# Designing a minibinder for YtxJ

YtxJ is a bacterial redox-active protein of the bacillithiol system. The site considered here spans several loops and a neighboring helix.

Target sequence: MLREIRTEAELEETLDQDLAVIYKHSPICGSSSWARREVLEFVERHPDVPVVQIDVVSERDLSQEVARRLDVRHQSPQAIVIRAGTVLWSDSHSGVSRAALERAVDPDRGRG

Starting binder, 76 residues: NLSRKELRIESRKFFLEWKDDNPGDAAMGFLLKLGISKDKSHELAFRFAKKIAKLGANFKQQIEILADIIMEHRAQ

Predicted complex (target, then binder):
């Protein structure tokens, strides 16, 4: 399930995971609808991977905290893959795709 | 209620602090800060985003457009 988070405590829980995906969602940008659909498809296919959503407008401070903590320039829509506290991959706009997320979480899986 | 001039000043400050390639998000955030409801802020921000895209609006034009949208909303 794609859980929306709103608090620093929830962010800390996410960052403590061995593997996690943070998806920053824009409520206004047209490409965010497509990006969110791609993220939801990833969640459906990989229910064992924690994926959280942050609304970049209603949770602006949390969204900016992610950028500061991870040293990843804020963009929206944006997805960030973290493993053991390290950013493995991030991309934004059309780069937020199911296939890119799959490659980022398991880079040796390749295209079958 | 902020005057149109004050809206331009405050929205400009807000947009510059936002530092995002997505001005529609900044517009929604600013509308919420003004106390406009979530549903209405989304509606107005979406209208703003469509208009600036259609016109290819630069930053100064975006500030003017947002001010006009807010002033029109208040007149209703």
């Amino acid at each position: 399930m794609l859980r929306e988070i709103r608090t620093e405590a929830e962010l800390e829980e996410t960052l403590d995971q061995d593997l996690a995906v943070i998806y920053k969602h824009s409520p206004i940008c047209g490409s965010s609808s497509w990006a969110r659909r791609e993220v939801l498809e990833f969640v459906e296919r990989h229910p064992d991977v924690p994926v959280v959503q942050i609304d970049v407008v209603s949770e602006r401070d949390l969204s900016q905290e992610v950028a500061r903590r991870l040293d990843v320039r804020h963009q929206s829509p944006q997805a960030i893959v973290i493993r053991a506290g390290t950013v493995l991959w991030s991309d934004s706009h059309s780069g937020v795709s199911r296939a890119a997320l799959e490659r980022a979480v398991d880079p040796d899986r390749g295209r079958g | 209620n902020l005057s149109r001039k004050e809206l331009r000043i405050e929205s400009r400050k807000f947009f510059l602090e936002w530092k995002d390639d997505n001005p529609g998000d900044a517009a929604m955030g600013f509308l919420l800060k003004l106390g406009i409801s979530k549903d209405k802020s989304h509606e107005l921000a979406f209208r703003f985003a469509k208009k600036i895209a259609k016109l290819g609006a630069n930053f100064k034009q975006q500030i003017e457009i947002l001010a006009d949208i807010i002033m029109e909303h208040r007149a209703q």

Nothing here is measured: every structure and effect comes from computer prediction. Each variant is compared with the parent sequence, meaning the best design so far.

## 1. F14Y/D25K

Problem: Does F14Y/D25K cost us any binding?

Solution: Yes, predicted binding falls sharply, and no reliable pose emerges. In the parent, binder Asp25 in helix 2 hydrogen-bonds to target Ser26 and rests against Val56 and Val57. Long, positive lysine may not fit there. Binder Phe14 in helix 1 has no steady contact to lose.

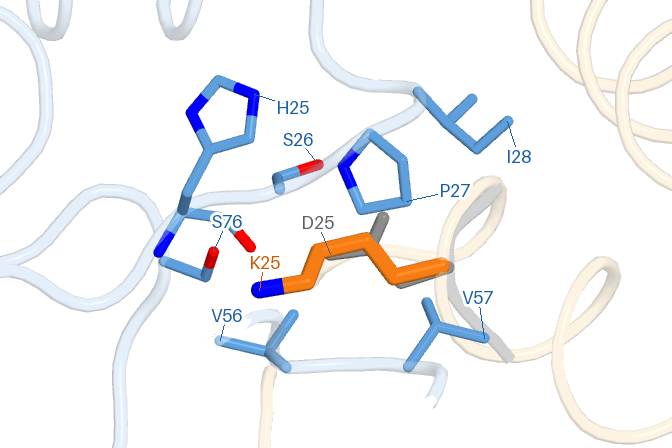
D25K near target Ser26, Val56 and Val57, with old side chains gray, new ones orange and target residues blue. Throughout, dashed lines are the polar contacts of just the one model drawn; the discussion ignores those that don't recur across predictions.

## 2. D25G/A49T

Problem: How does D25G/A49T change affinity?

Solution: Modelled affinity drops steeply, leaving the pose uncertain. Glycine removes the side chain serving target Ser26 and can destabilize helices. Binder Ala49 in helix 3 only grazes target Ile28, though threonine could contribute.

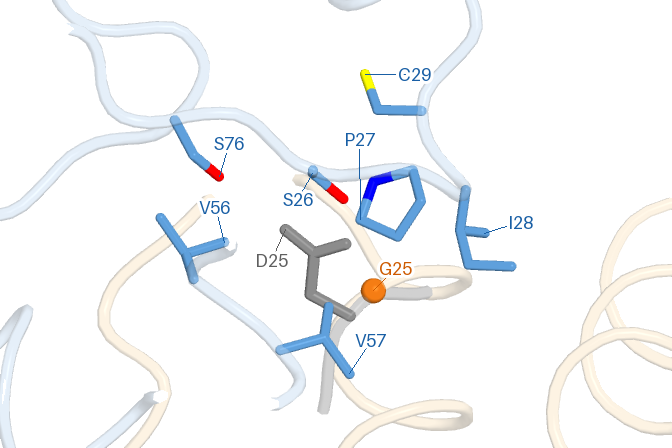
D25G near target Ser26, Val56 and Val57.

## 3. D21L/A45R

Problem: Should we prioritize D21L/A45R?

Solution: No, expected binding is far weaker, with no dependable pose. Binder loop residue Asp21 merely brushes target Gln75. Binder Ala45 in helix 3 sits against target Ile28, where bulky, charged arginine may be unwelcome.

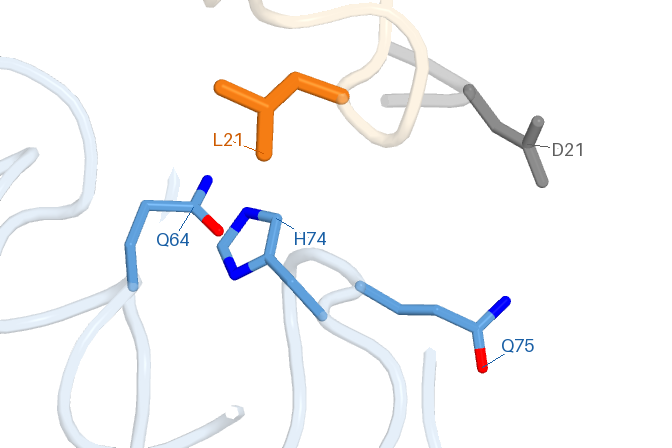
D21L near target Gln64, His74 and Gln75.

## 4. F14L/D21L

Problem: Does F14L/D21L damage binding?

Solution: No, predicted binding is stable, so we keep the parent. Binder Leu14 makes no lasting contact, while Leu21 settles against target Val56 and Arg60. Binder Asp25 gains a hydrogen bond to target Ile28's backbone, but binder Trp18 and Asp20 lose target Val57 and His74, respectively. Tolerance of Leu21 points toward A45R as variant 3's trouble.

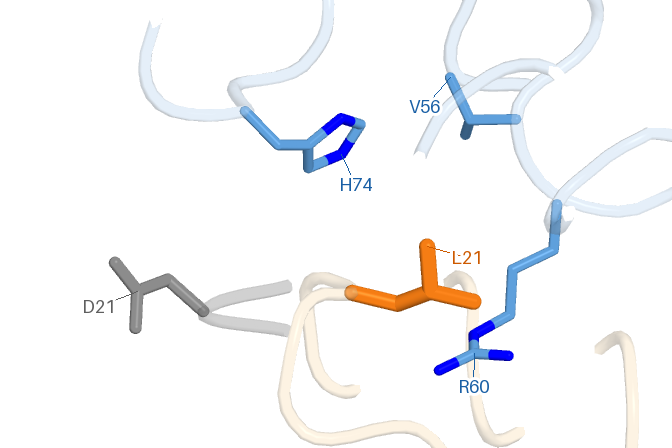
D21L near target Val56, Arg60 and His74.

## 5. G29M/A45S

Problem: Do we give up binding with G29M/A45S?

Solution: Yes, a great deal in the model, which cannot place the binder reliably. Binder Gly29 in helix 2 skims target Val57, so methionine may crowd it. Serine puts a polar group beside hydrophobic target Ile28.

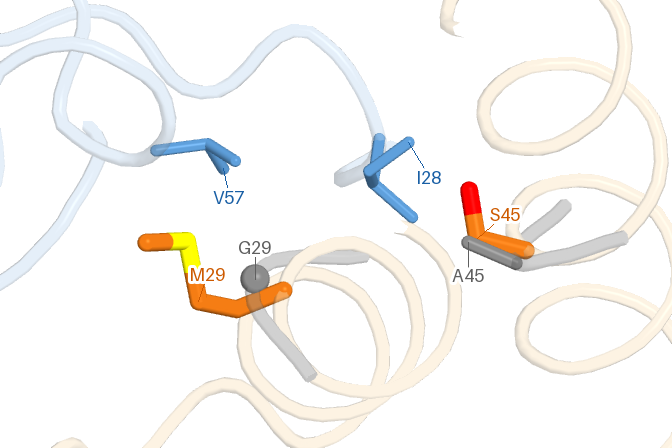
G29M/A45S near target Ile28 and Val57.

## 6. E17D/A45T

Problem: What does E17D/A45T do to affinity?

Solution: It is predicted to lower it greatly, and the pose is unresolved. Binder Glu17 in helix 1 hydrogen-bonds to target Arg60 through its backbone, which aspartate could also do. Suspicion falls on branched, polar threonine beside target Ile28.

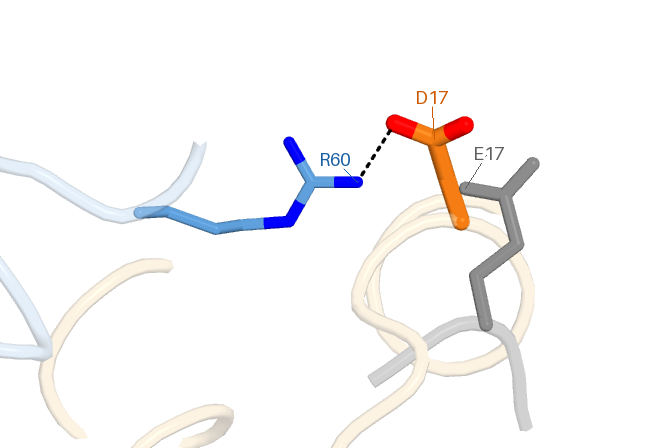
E17D near target Arg60.

## 7. D25N/G29Y

Problem: Is D25N/G29Y worth making first?

Solution: No, computed binding falls a long way, without a trustworthy pose. Asparagine keeps aspartate's shape but loses its charge near target Ser26, while tyrosine adds a ring near target Val57. Either could be responsible.

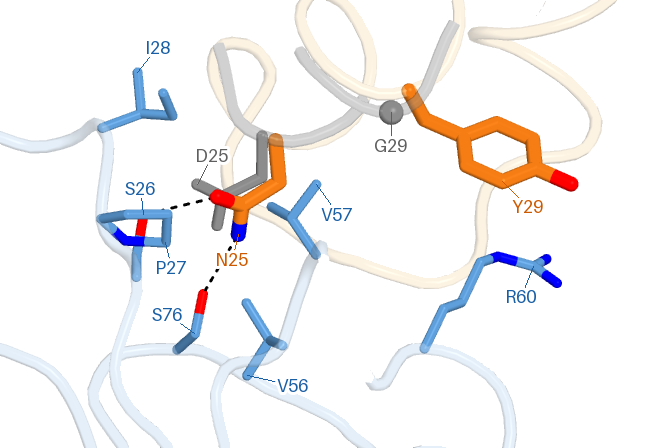
D25N/G29Y near target Ser26, Val57 and Arg60.

## 8. R4E/I9K

Problem: Does R4E/I9K harm binding?

Solution: No, expected binding holds, and the parent stays. Neither helix 1 position touches the target steadily before or after, which probably explains why changing their charges matters little.

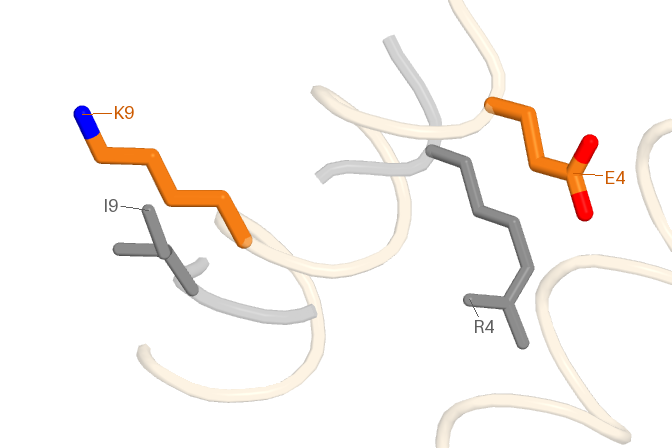
R4E/I9K, with no target residue close enough to draw.

## 9. D25F/A49K

Problem: Does D25F/A49K cost us binding?

Solution: Yes, the predicted loss is large and the pose unclear. Phenylalanine cannot reproduce binder Asp25's side-chain hydrogen bonding, and lysine brings charge near target Ile28. Every Asp25 replacement fares badly, though always alongside another swap.

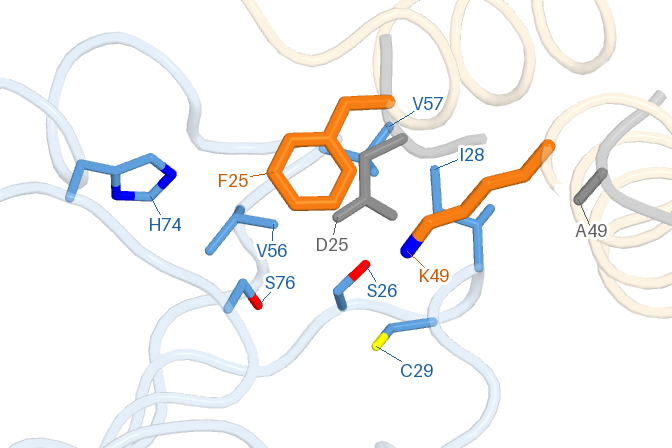
D25F/A49K near target Ser26, Ile28 and Val57.

## 10. D20S/N22W

Problem: How does D20S/N22W affect affinity?

Solution: Modelled affinity plainly declines, with no settled pose. In the parent's loop, Asp20 hydrogen-bonds to target His74, while Asn22 bonds to target Ser26 and touches Cys29. Serine may be too short, or tryptophan too large.

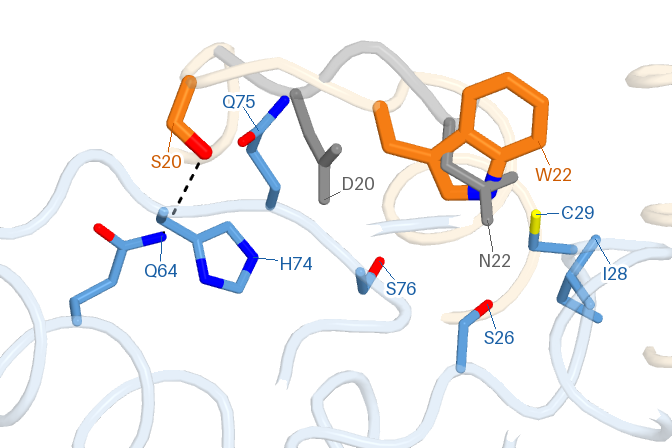
D20S/N22W near target Ser26, Cys29 and His74.

## 11. R4K/M28R

Problem: Should R4K/M28R be a priority?

Solution: No, predicted binding is much poorer, and the binder finds no convincing position. R4K is a conservative swap away from the interface. The likelier cause is placing charge where binder Met28, in helix 2, covers hydrophobic target Pro27, Ile28 and Val57.

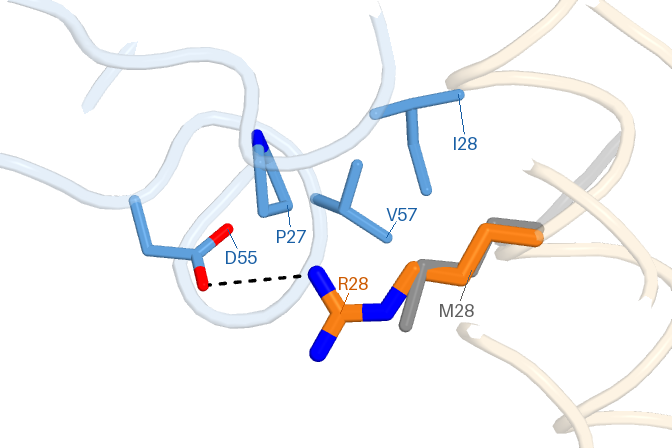
M28R near target Pro27, Ile28 and Val57.

## 12. N22D/Q62R

Problem: Does N22D/Q62R damage binding?

Solution: No, predicted binding improves greatly, and this becomes the parent sequence. Binder Asp22 gives up asparagine's contacts with target Ser26 and Cys29, only brushing Ser76. Binder Asp20 loses its hold on target His74, and binder Asp25 stops packing against target Ser26.

However, binder Asp21 now forms a salt bridge with target Arg60, so a shift in the loop may explain the gain. Position 62 in helix 4 makes no steady contact either way, but neither swap is tested alone.

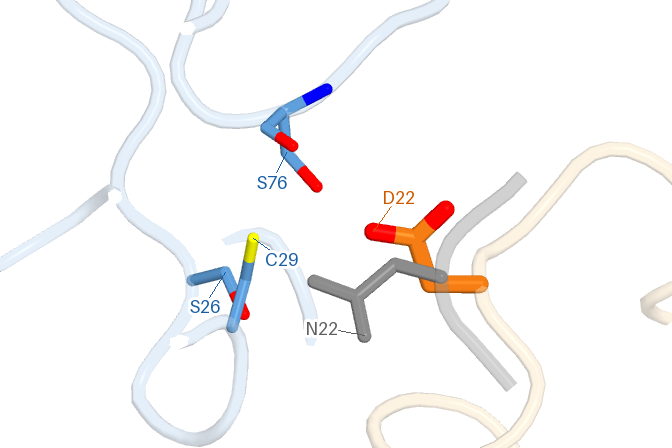
N22D near target Ser26, Cys29 and Ser76.

## 13. D22S/G24M

Problem: Is there a binding cost to D22S/G24M?

Solution: Yes, a large one in the model. Binder Ser22 loses the light touch on target Ser76. In helix 2, Met24 presses on target Ile28, which glycine only skims. Meanwhile binder His42 in helix 3 loses its packing and hydrogen bond with target Pro27, and binder Ala45 leaves target Ile28. Methionine may wedge that helix away.

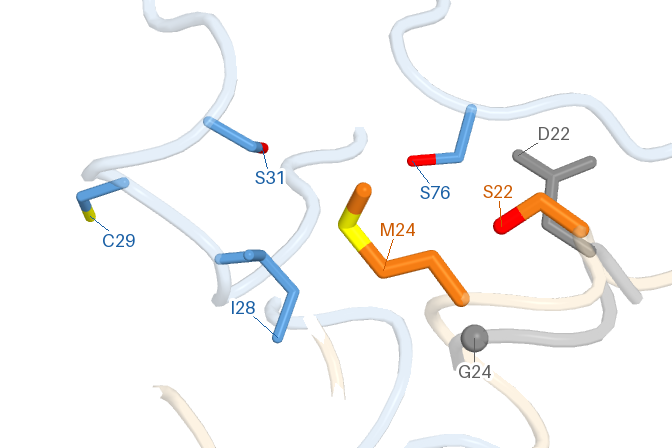
D22S/G24M near target Ile28, Cys29 and Ser76.

## 14. D22E/G24D

Problem: How does D22E/G24D change affinity?

Solution: Expected affinity is far lower, with no credible pose. Glutamate keeps the charge near target Ser76 but reaches farther, while aspartate adds bulk and charge beside target Ile28. Both Gly24 variants suggest limited room, although both also replace binder Asp22.

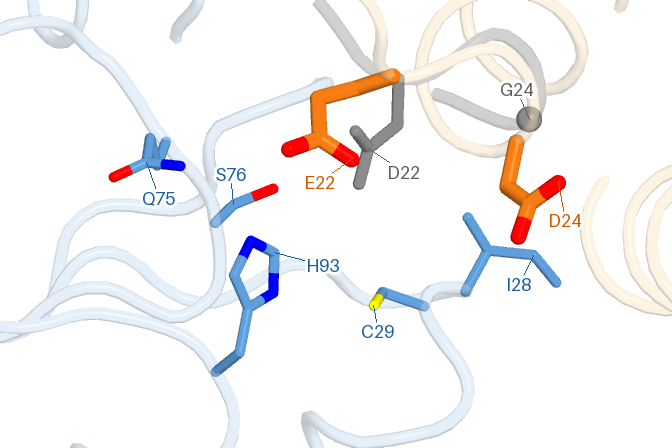
D22E/G24D near target Ile28, Cys29 and Ser76.

## 15. D20S/D21V

Problem: Should we put D20S/D21V high on our list?

Solution: No, computed binding falls heavily. Binder Ser20 grazes target His74 just as aspartate does, but Val21 makes no steady contact. Losing the salt bridge to target Arg60 is the likely cause. Leu21 is tolerated in variant 4, but its parent lacks that bridge and leucine supplies packing of its own.

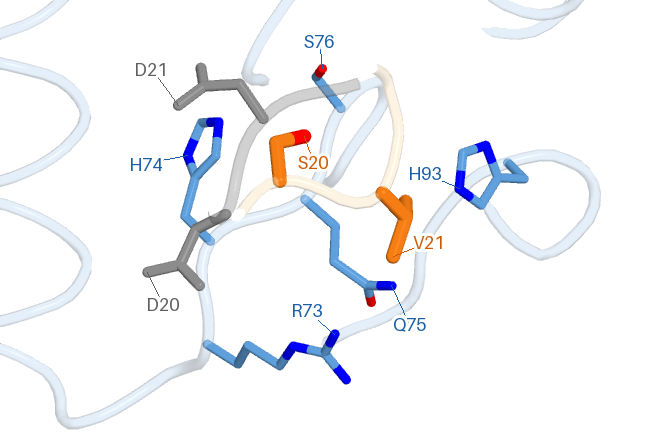
D20S/D21V near target His74, Gln75 and Ser76.

## 16. E17D/H42R

Problem: Does E17D/H42R hurt binding?

Solution: No, predicted binding clearly improves, and we keep both swaps. Binder Asp17 makes a backbone hydrogen bond to target Arg60, which this parent's Glu17 only brushes. Binder Arg42 loses histidine's hydrogen bond to target Pro27's backbone but still lies against Pro27 and Ile28, plausibly using its long hydrocarbon stem. Binder Asp21 adds packing on target Arg60 and a hydrogen bond to Gln64. We cannot divide the credit, but this result further implicates A45T in variant 6.

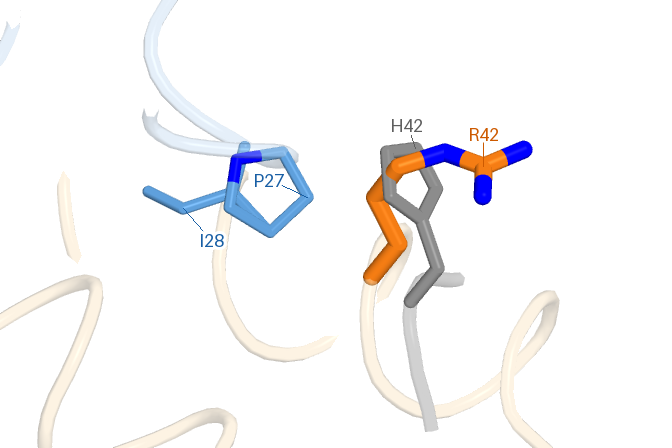
H42R near target Pro27 and Ile28.

## What YtxJ wants from a binder

The best design carries E17D/N22D/H42R/Q62R. It is predicted to bind far better than the start, with a confidently modelled interface.

Final sequence: NLSRKELRIESRKFFLDWKDDDPGDAAMGFLLKLGISKDKSRELAFRFAKKIAKLGANFKQRIEILADIIMEHRAQ

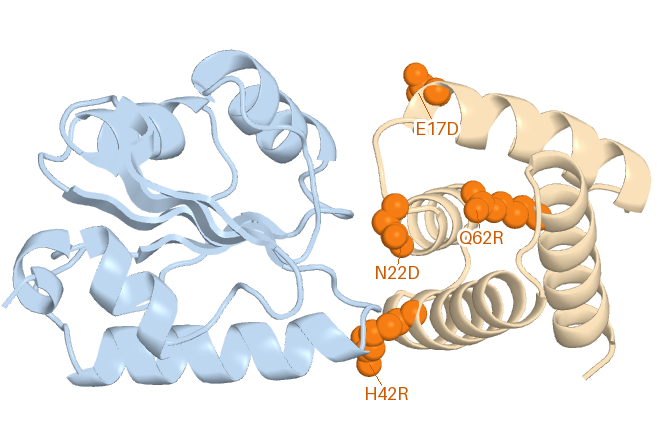
The final complex, with the target pale blue, the binder pale orange and changed side chains as orange spheres.

The predictions favor short acidic side chains at the polar contacts. Binder Asp21 pairs with target Arg60 and Gln64, supported by binder Asp17's backbone bond to Arg60. Binder Asp25 hydrogen-bonds to target Ser26 and Ser76 while resting on Val56 and Val57. Aspartate also appears useful at binder position 22, despite little direct contact.

Beside these, the predictions favor nonpolar packing: binder Trp18 on target Val57 and Arg60, binder Met28 on target Pro27, Ile28 and Val57, and binder Arg42 on target Pro27 and Ile28.

They disfavor replacing binder Asp25, breaking Asp21's salt bridge, putting charge at position 28, or enlarging Gly24, Gly29, Ala45 or Ala49. Because every variant pairs two swaps, these position-by-position preferences remain inferences.